# Fitting a nanobody to a helical protein surface

How can a binder cover oily side chains while satisfying the polar groups among them? That is the problem posed by this target, a homing endonuclease LAGLIDADG domain-containing protein from Bacillales, whose helices present leucines and aromatic rings beside asparagine, glutamate and lysines. All structures here are computed, and every verdict on binding comes from a score for a predicted interface, not a measurement.

Target sequence: MIDFISDFLSGGVGFSTGVLDTRKIDSNIRLLRKKEWFKKIYENNQYYSLLIGNREVRAYLQSNFRVKRMIRNEKSQAKFLLLLNKKLKI

Starting nanobody: EVQLVESGGGLVQAGGSLRLFCAASGFTISRYIMAWLRQAPGKRREWVALISTGDVALYAKSVKDRFTISRDNAKNTVSLQMNSLKPEDTAIYFCAKAELVDGWIHTSWGQGTQVTVSS

Predicted complex (target, then binder):
């Protein structure tokens, strides 16, 4: 019944929010939109607002490596959805 | 006090179905990503399914298209519909609350409910 806060280690959410390359970000979003799990995110109005307007979310999606990993890896997909959910609460 | 209580487990033949339920108390599930984890004997606890506050669901590859996670915010419950069960689905299933803390995924889970799939 009583349980611990516990973690399946998926690495830190490390990213830079410096200069955003809008063209790269939007290209990566277009690539992600080909996946059913991301289509559901894109179709949600609140999540969509984060994809087009939130600097931290957009900086996260600037990394070609992270985007490529998200396409293949369920943990990476879950981590991204947790990031989106955290930004909704701010 | 935050509590998660799983139920609905049992013994089922391969190819069969079960529906698991999770009752949450001490917090409102509508504000959190909720998930199901499982742990088979001698193995590490693994992620099965999650559902976001926006009702976006993600599934592990091993259960995709067979399991469906859903939640009822009015009843503060989460459920997992498990179809086409296989012996490798045998495990203790845990309901979990997931959040991102300082860049790491943290989960809190209940005591679990046993699911046993016989061949």
């Amino acid at each position: 019944m009583i349980d611990f806060i516990s973690d399946f280690l998926s690495g830190g959410v490390g990213f830079s929010t410096g200069v955003l390359d809008t063209r790269k970000i939007d290209s990566n979003i277009r690539l992600l939109r080909k996946k059913e799990w991301f289509k559901k995110i894109y179709e949600n109005n609140q999540y969509y607002s984060l994809l087009i307007g939130n600097r931290e979310v957009r900086a996260y999606l600037q990394s070609n490596f992270r985007v490529k990993r998200m396409i293949r890896n369920e943990k990476s997909q879950a981590k991204f959805l947790l990031l989106l959910n955290k930004k909704l609460k701010i | 006090e935050v509590q998660l209580v799983e139920s609905g487990g049992g013994l089922v033949q391969a190819g069969g179905s079960l529906r698991l339920f999770c009752a949450a108390s001490g917090f409102t599930i509508s504000r959190y990503i909720m998930a199901w984890l499982r742990q088979a004997p001698g193995k590490r606890r693994e992620w099965v399914a999650l559902i976001s506050t926006g009702d976006v669901a993600l599934y592990a590859k091993s259960v995709k298209d067979r399991f469906t996670i859903s939640r009822d915010n009015a009843k503060n419950t989460v459920s997992l519909q498990m179809n086409s069960l296989k012996p490798e689905d045998t495990a203790i299933y845990f309901c979990a609350k997931a959040e991102l803390v300082d860049g790491w995924i943290h989960t809190s889970w209940g005591q679990g409910t046993q699911v046993t799939v016989s061949s």

Numbering is sequential along each chain, without an antibody scheme. Target residues are labelled as such, and all others belong to the nanobody, whose binding loops are CDR1, CDR2 and CDR3. Each round alters the best design so far, called the reference, and is compared with it.

## Round 1

What does Ser52Tyr/Gly54Phe do in CDR2?

It comes out far behind in the prediction and is dropped. In the reference, Ser52 hydrogen-bonds to target Tyr47, and the Gly54 backbone to target Asn44 and Tyr47. The variant cannot be placed reliably, so crowding by the new rings is only a guess.

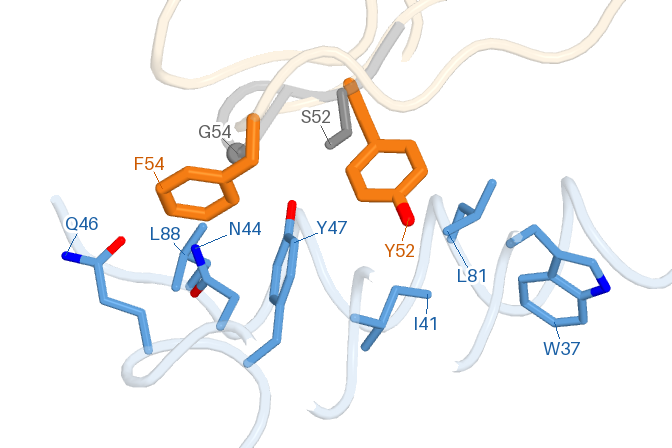
Ser52Tyr/Gly54Phe near target Asn44, Tyr47 and Leu81, with old side chains gray, new ones orange and target residues blue. Dashes in these pictures mark polar contacts in a single prediction; some don't hold up in repeat predictions, and the text doesn't count them.

## Round 2

How does Tyr32Gly/Trp104Tyr fare?

The pair is predicted to be neutral, and the reference stays. Position 32 in CDR1 only grazes target Asn85 either way. In CDR3, Trp104 lies against target Leu9, Gly11 and Gly12, whereas tyrosine makes scant contact and the binder shifts. Neither original ring appears essential.

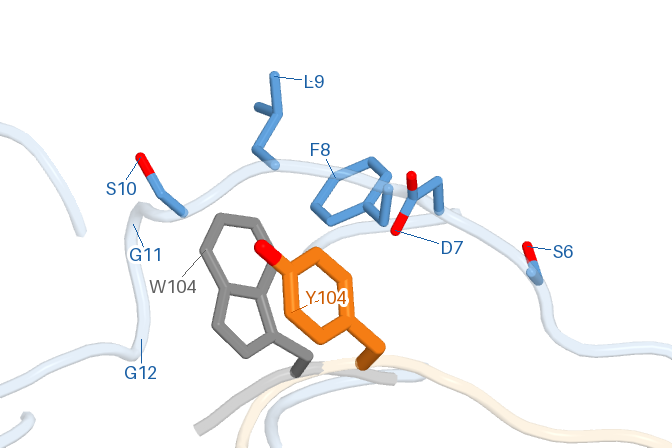
Trp104Tyr beside the target stretch from Ser6 to Gly12.

## Round 3

What follows from Ile33Met/Gly54Ser?

The score is about level, so neither change is kept. Methionine in CDR1 retains isoleucine's contact with target Leu81 and Leu82 but not Asn85. Ser54 rests against target Tyr47, without glycine's backbone hydrogen bonds.

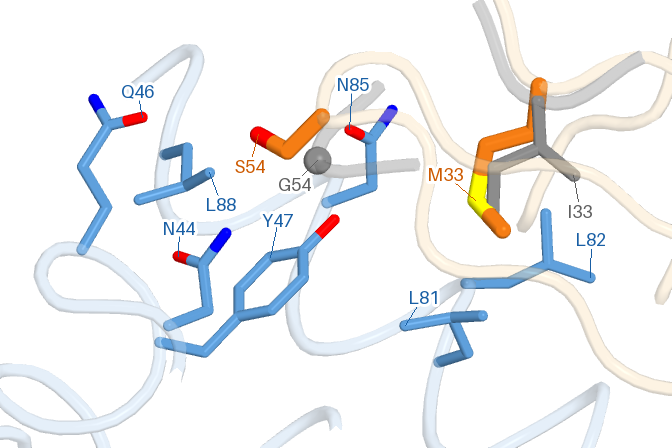
Ile33Met/Gly54Ser with target Tyr47, Leu81, Leu82 and Asn85.

## Round 4

And Ile33Thr/Thr53Ser?

This design is superior by the score and becomes the reference. Thr33 keeps only target Leu82 from isoleucine's contacts. Ser53 preserves the hydrogen bond to target Asn85, and the backbones of Ser53 and Arg31 now bond to that residue too. Smaller side chains may let both loops approach its amide, though the credit cannot be divided.

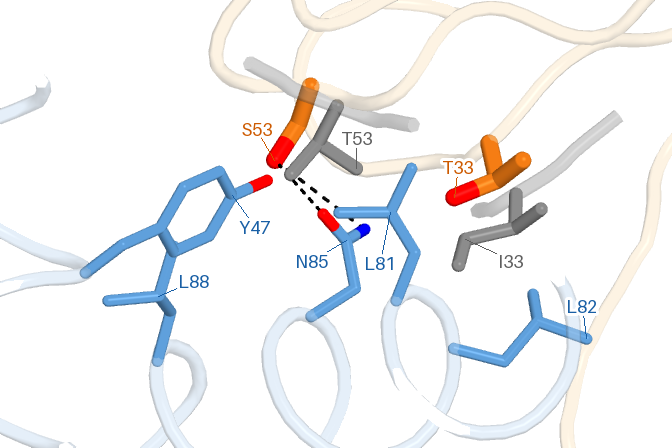
Ile33Thr/Thr53Ser around target Leu81, Leu82 and Asn85.

## Round 5

What is the effect of Ser52Thr/Trp104Asp?

It is predicted to be beneficial, and both changes carry forward. Thr52 keeps serine's hydrogen bond to target Tyr47 and, with its extra methyl group, also presses against it. Trp104, by now against target Ser6 and Asp7, gives way to an aspartate that forms a salt bridge with target Lys79. The binder shifts, and framework Trp47 gains a hydrogen bond to target Glu74. Either change could be responsible.

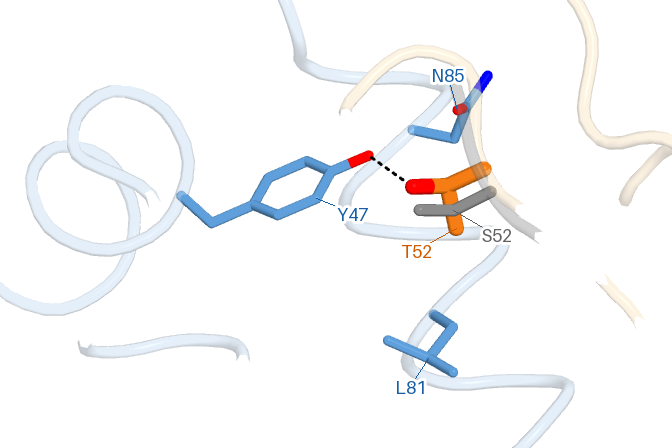
Ser52Thr beside target Tyr47, Leu81 and Asn85.

## Round 6

What happens when Thr33Ile/Ser53Thr restores two starting residues?

The prediction puts this variant far behind, and it is discarded. Both side chains add contact with target Asn85, but the Arg31 backbone loses its bond there, as does Trp47 with target Glu74. Added packing seems a poor trade for those hydrogen bonds.

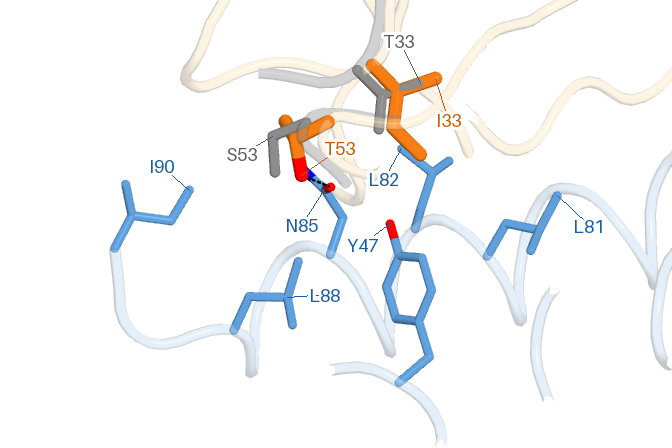
Thr33Ile/Ser53Thr with target Leu81, Leu82 and Asn85.

## Round 7

How does Ser53Gly compare?

It scores about the same, so serine stays. Glycine keeps the backbone bond to target Asn85 but has no hydroxyl to offer, suggesting that the hydroxyl is dispensable. The salt bridge from Asp104 to target Lys79 also disappears without evident net cost.

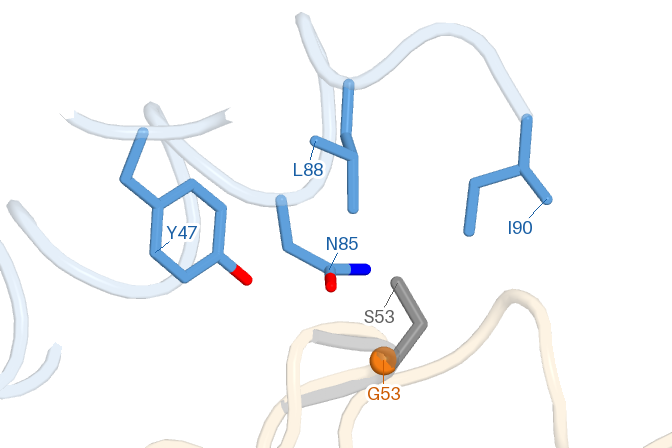
Ser53Gly near target Asn85 and Leu88.

## Round 8

What about Ser53Arg?

Arginine is far inferior by the score and is not kept. It reaches target Leu88 and Ile90, bonding to the latter's backbone. However, target Asn85 loses its bonds to the serine hydroxyl and the Arg31 backbone, so the long side chain may be displacing neighbouring CDR1.

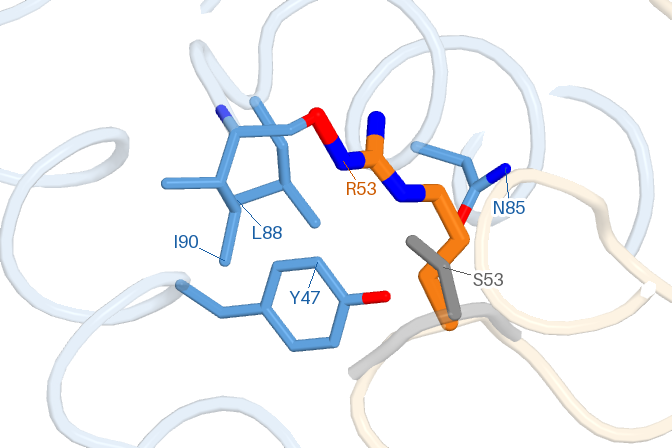
Ser53Arg with target Asn85, Leu88 and Ile90.

## Round 9

Where does Val56Phe leave the design?

Far behind in the prediction, so this CDR2 valine remains. Valine touches target Lys40 and Tyr47, and the ring adds target Ile41 and Leu81. Meanwhile Arg31, Trp47 and Gly54 lose hydrogen bonds to the target, as though making room for the ring disturbs the wider interface.

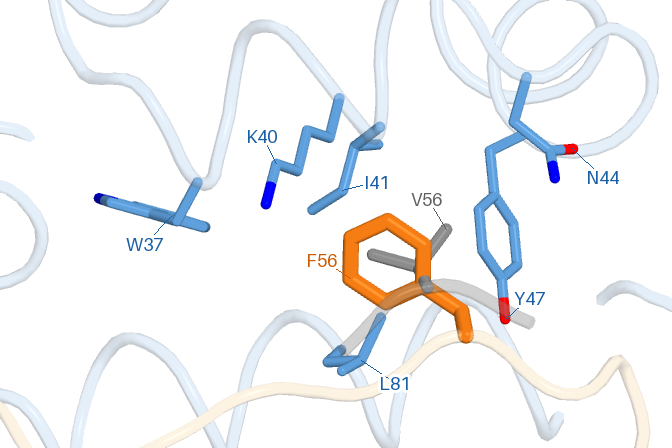
Val56Phe among target Lys40, Ile41, Tyr47 and Leu81.

## Round 10

What does Ser53Gln do?

It is predicted to be strongly deleterious and is set aside. Glutamine hydrogen-bonds to target Asn85 and touches target Leu88, but the backbone bonds from positions 53 and 31 vanish. A polar tip apparently cannot replace them.

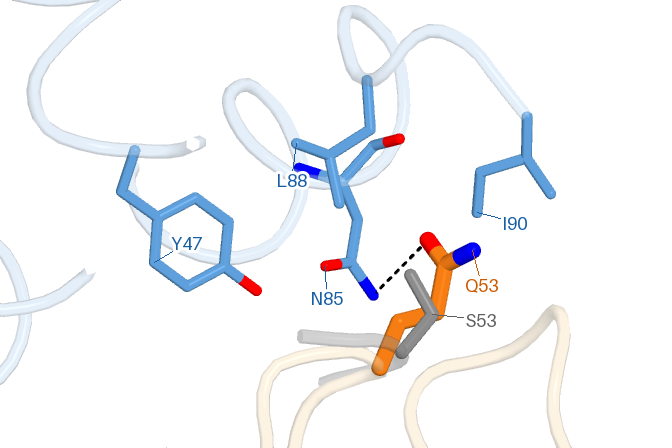
Ser53Gln beside target Asn85 and Leu88.

## Round 11

How does Gly54Gln fare?

It comes out ahead in the prediction and joins the reference. Glycine's backbone bonds to target Asn44 and Tyr47 give way to side-chain packing against both residues and target Leu88. Glutamine's methylene groups and amide plausibly suit this partly oily, partly polar patch.

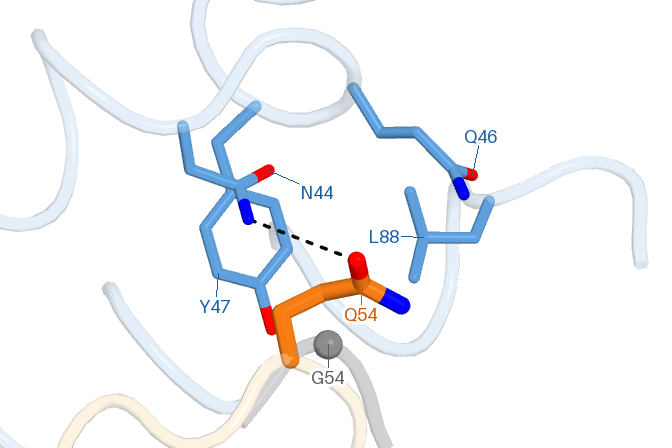
Gly54Gln with target Asn44, Tyr47 and Leu88.

## Round 12

What does Thr33Ile do on its own?

The variant is inferior by the score, and threonine stays. Isoleucine extends contact from target Leu82 to target Leu81 and Asn85, while Leu58 loses touch with target Ala78. This isolates a preference for threonine, perhaps because its smaller size lets CDR2 settle.

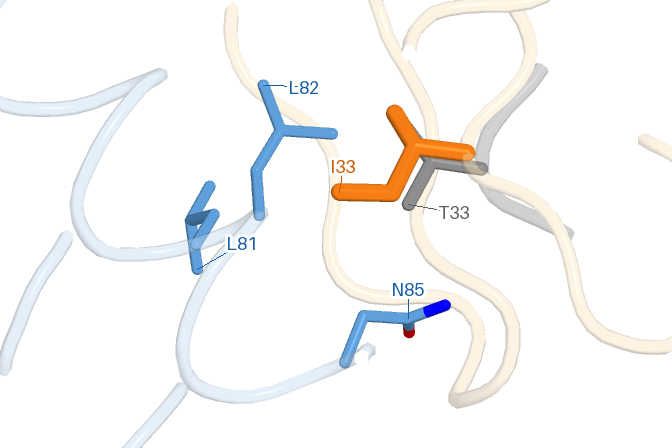
Thr33Ile facing target Leu81, Leu82 and Asn85.

## Round 13

And Val56Tyr?

Tyrosine is predicted to be deleterious and is dropped. It bonds to the backbone of target Trp37 and adds nonpolar contacts, but gives up valine's contact with target Tyr47. Gln54 also parts from target Asn44, and Leu58 from target Trp37. Again a ring here seems to unsettle other contacts.

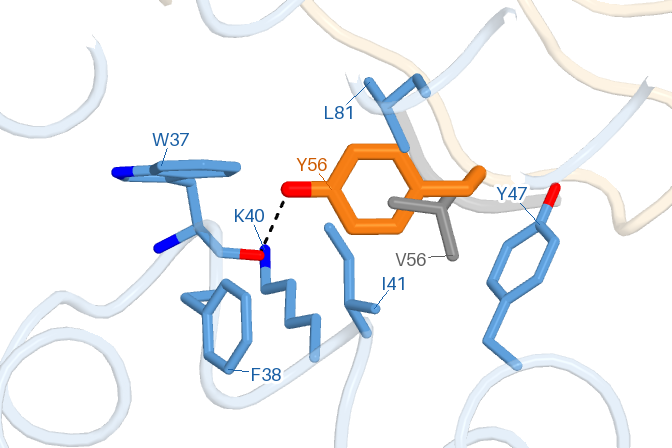
Val56Tyr among target Trp37, Lys40, Ile41 and Leu81.

## Round 14

What comes of Leu58Phe in CDR2?

The design falls far behind in the prediction, so leucine is retained. Leucine lies against target Trp37, Gln77, Ala78 and Leu81. Phenylalanine exchanges target Gln77 and Ala78 for Lys40 and Ile41, and Thr52 loses target Leu81. Shape appears to matter as well as oiliness.

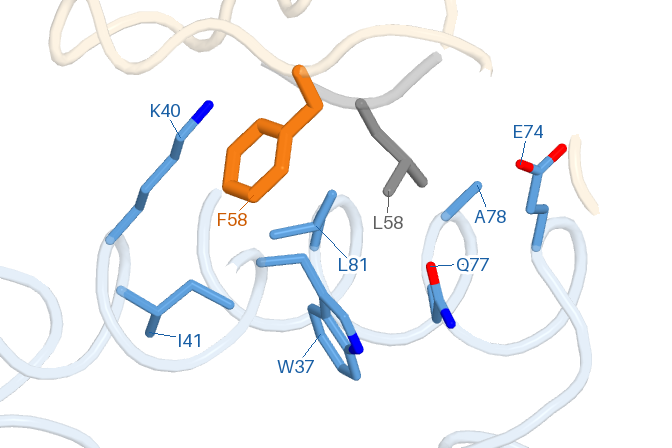
Leu58Phe with target Trp37, Lys40, Gln77, Ala78 and Leu81.

## Round 15

How does Leu50Met compare?

It is predicted to be neutral and is not adopted. This CDR2 leucine touches target Ala78, and flexible methionine also reaches target Leu81 and Leu82. The wider contact brings no apparent gain.

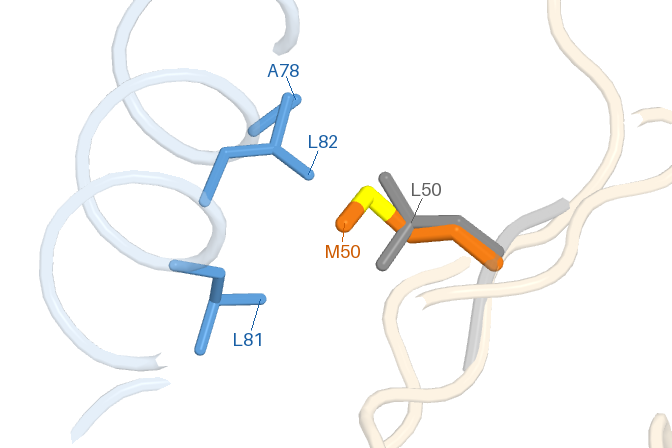
Leu50Met beside target Ala78, Leu81 and Leu82.

## Round 16

What is the result of Ser53Phe?

By the score it is far inferior, and the reference stands. The ring lies against target Asn85, Leu88 and Lys89, but positions 53 and 31 no longer hydrogen-bond to target Asn85. As with arginine and glutamine, bulk probably obstructs close approach.

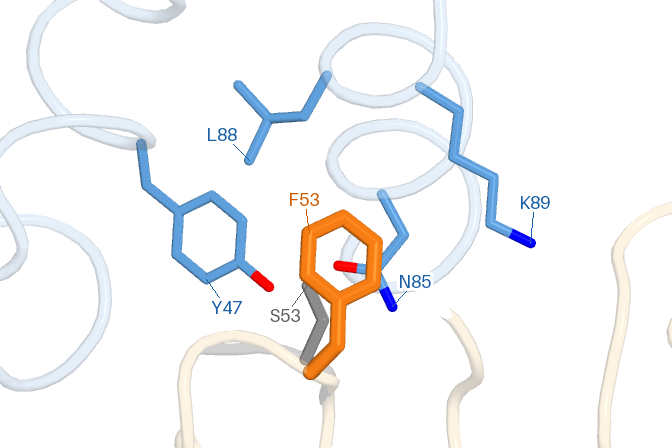
Ser53Phe near target Asn85, Leu88 and Lys89.

## Round 17

What about Ser53Asn/Gly103Lys?

The pair comes out behind in the prediction and is left out. Asn53 keeps the bonds to target Asn85 and adds one to target Tyr47, while Lys103 in CDR3 retains glycine's backbone bond to target Lys79. These contacts do not explain the decline.

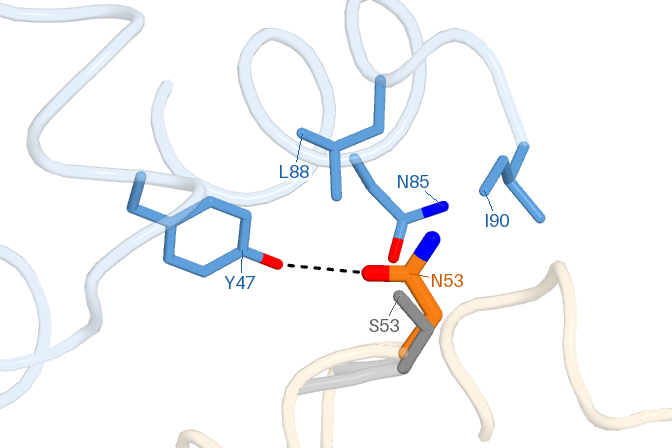
Ser53Asn with target Tyr47 and Asn85.

## Round 18

How does Leu58Arg/Glu99Trp fare?

It is predicted to be strongly deleterious and is discarded. No dependable placement emerges, so the new contacts are unknown. Glu99 in CDR3 only brushes target Leu82, whereas Leu58 occupies a largely nonpolar patch. A charge there may be costly, but the tryptophan could also contribute.

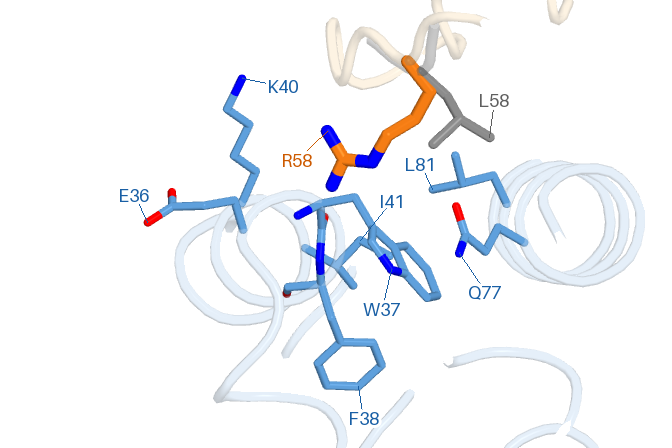
Leu58Arg laid onto the reference's pose, near target Trp37, Gln77 and Leu81.

## Round 19

What does Leu50Tyr/Ile105Pro do?

This variant is far inferior by the score and is not kept. Tyr50 still touches only target Ala78. In CDR3, proline keeps isoleucine's contact with target Leu82 but loses target Lys79, as do Leu100 and Asp104. Proline's constrained backbone may reshape the loop, although its effect is not isolated.

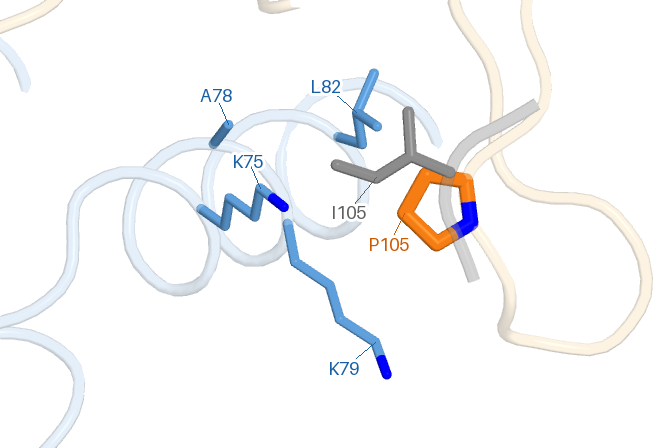
Ile105Pro beside target Lys79 and Leu82.

## Which design ranks highest?

It is the reference from round 11, carrying Ile33Thr/Ser52Thr/Thr53Ser/Gly54Gln/Trp104Asp. It comes out far ahead of the start in the prediction, with a confidently modelled interface.

Final nanobody: EVQLVESGGGLVQAGGSLRLFCAASGFTISRYTMAWLRQAPGKRREWVALITSQDVALYAKSVKDRFTISRDNAKNTVSLQMNSLKPEDTAIYFCAKAELVDGDIHTSWGQGTQVTVSS

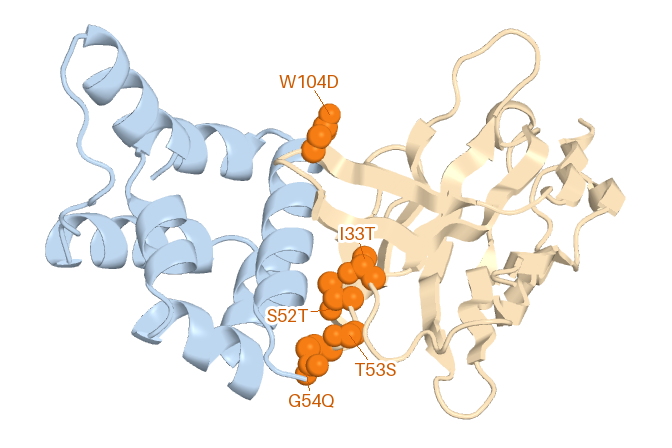
The whole final complex, with the target pale blue, the binder pale orange and side chains that differ from the start as orange spheres.

## What does this target want from a binder?

The predictions favor compact residues around target Asn85: threonine at 33 and serine at 53, where glycine is also tolerated, with the Arg31 backbone free to bond. Around target Tyr47 they favor glutamine at 54 and a small hydroxyl-bearing residue at 52, though Thr52 is tested only together with Asp104.

Aliphatic side chains at 50, 56, 58, 100 and 105 supply much of the modelled packing, including against target Trp37, Ala78, Leu81 and Leu82. Polar contacts complete the interface, from Trp47 and Lys61 to target Glu74, and from Gly103 and Asp104 to target Lys79.

The predictions disfavor bulk at 53, isoleucine at 33 and the aromatic rings tried at 56 and 58. Paired changes also cast doubt on arginine at 58 and proline at 105. On this surface, extra contact from a larger side chain seldom improves the score when it disturbs the contacts of other residues.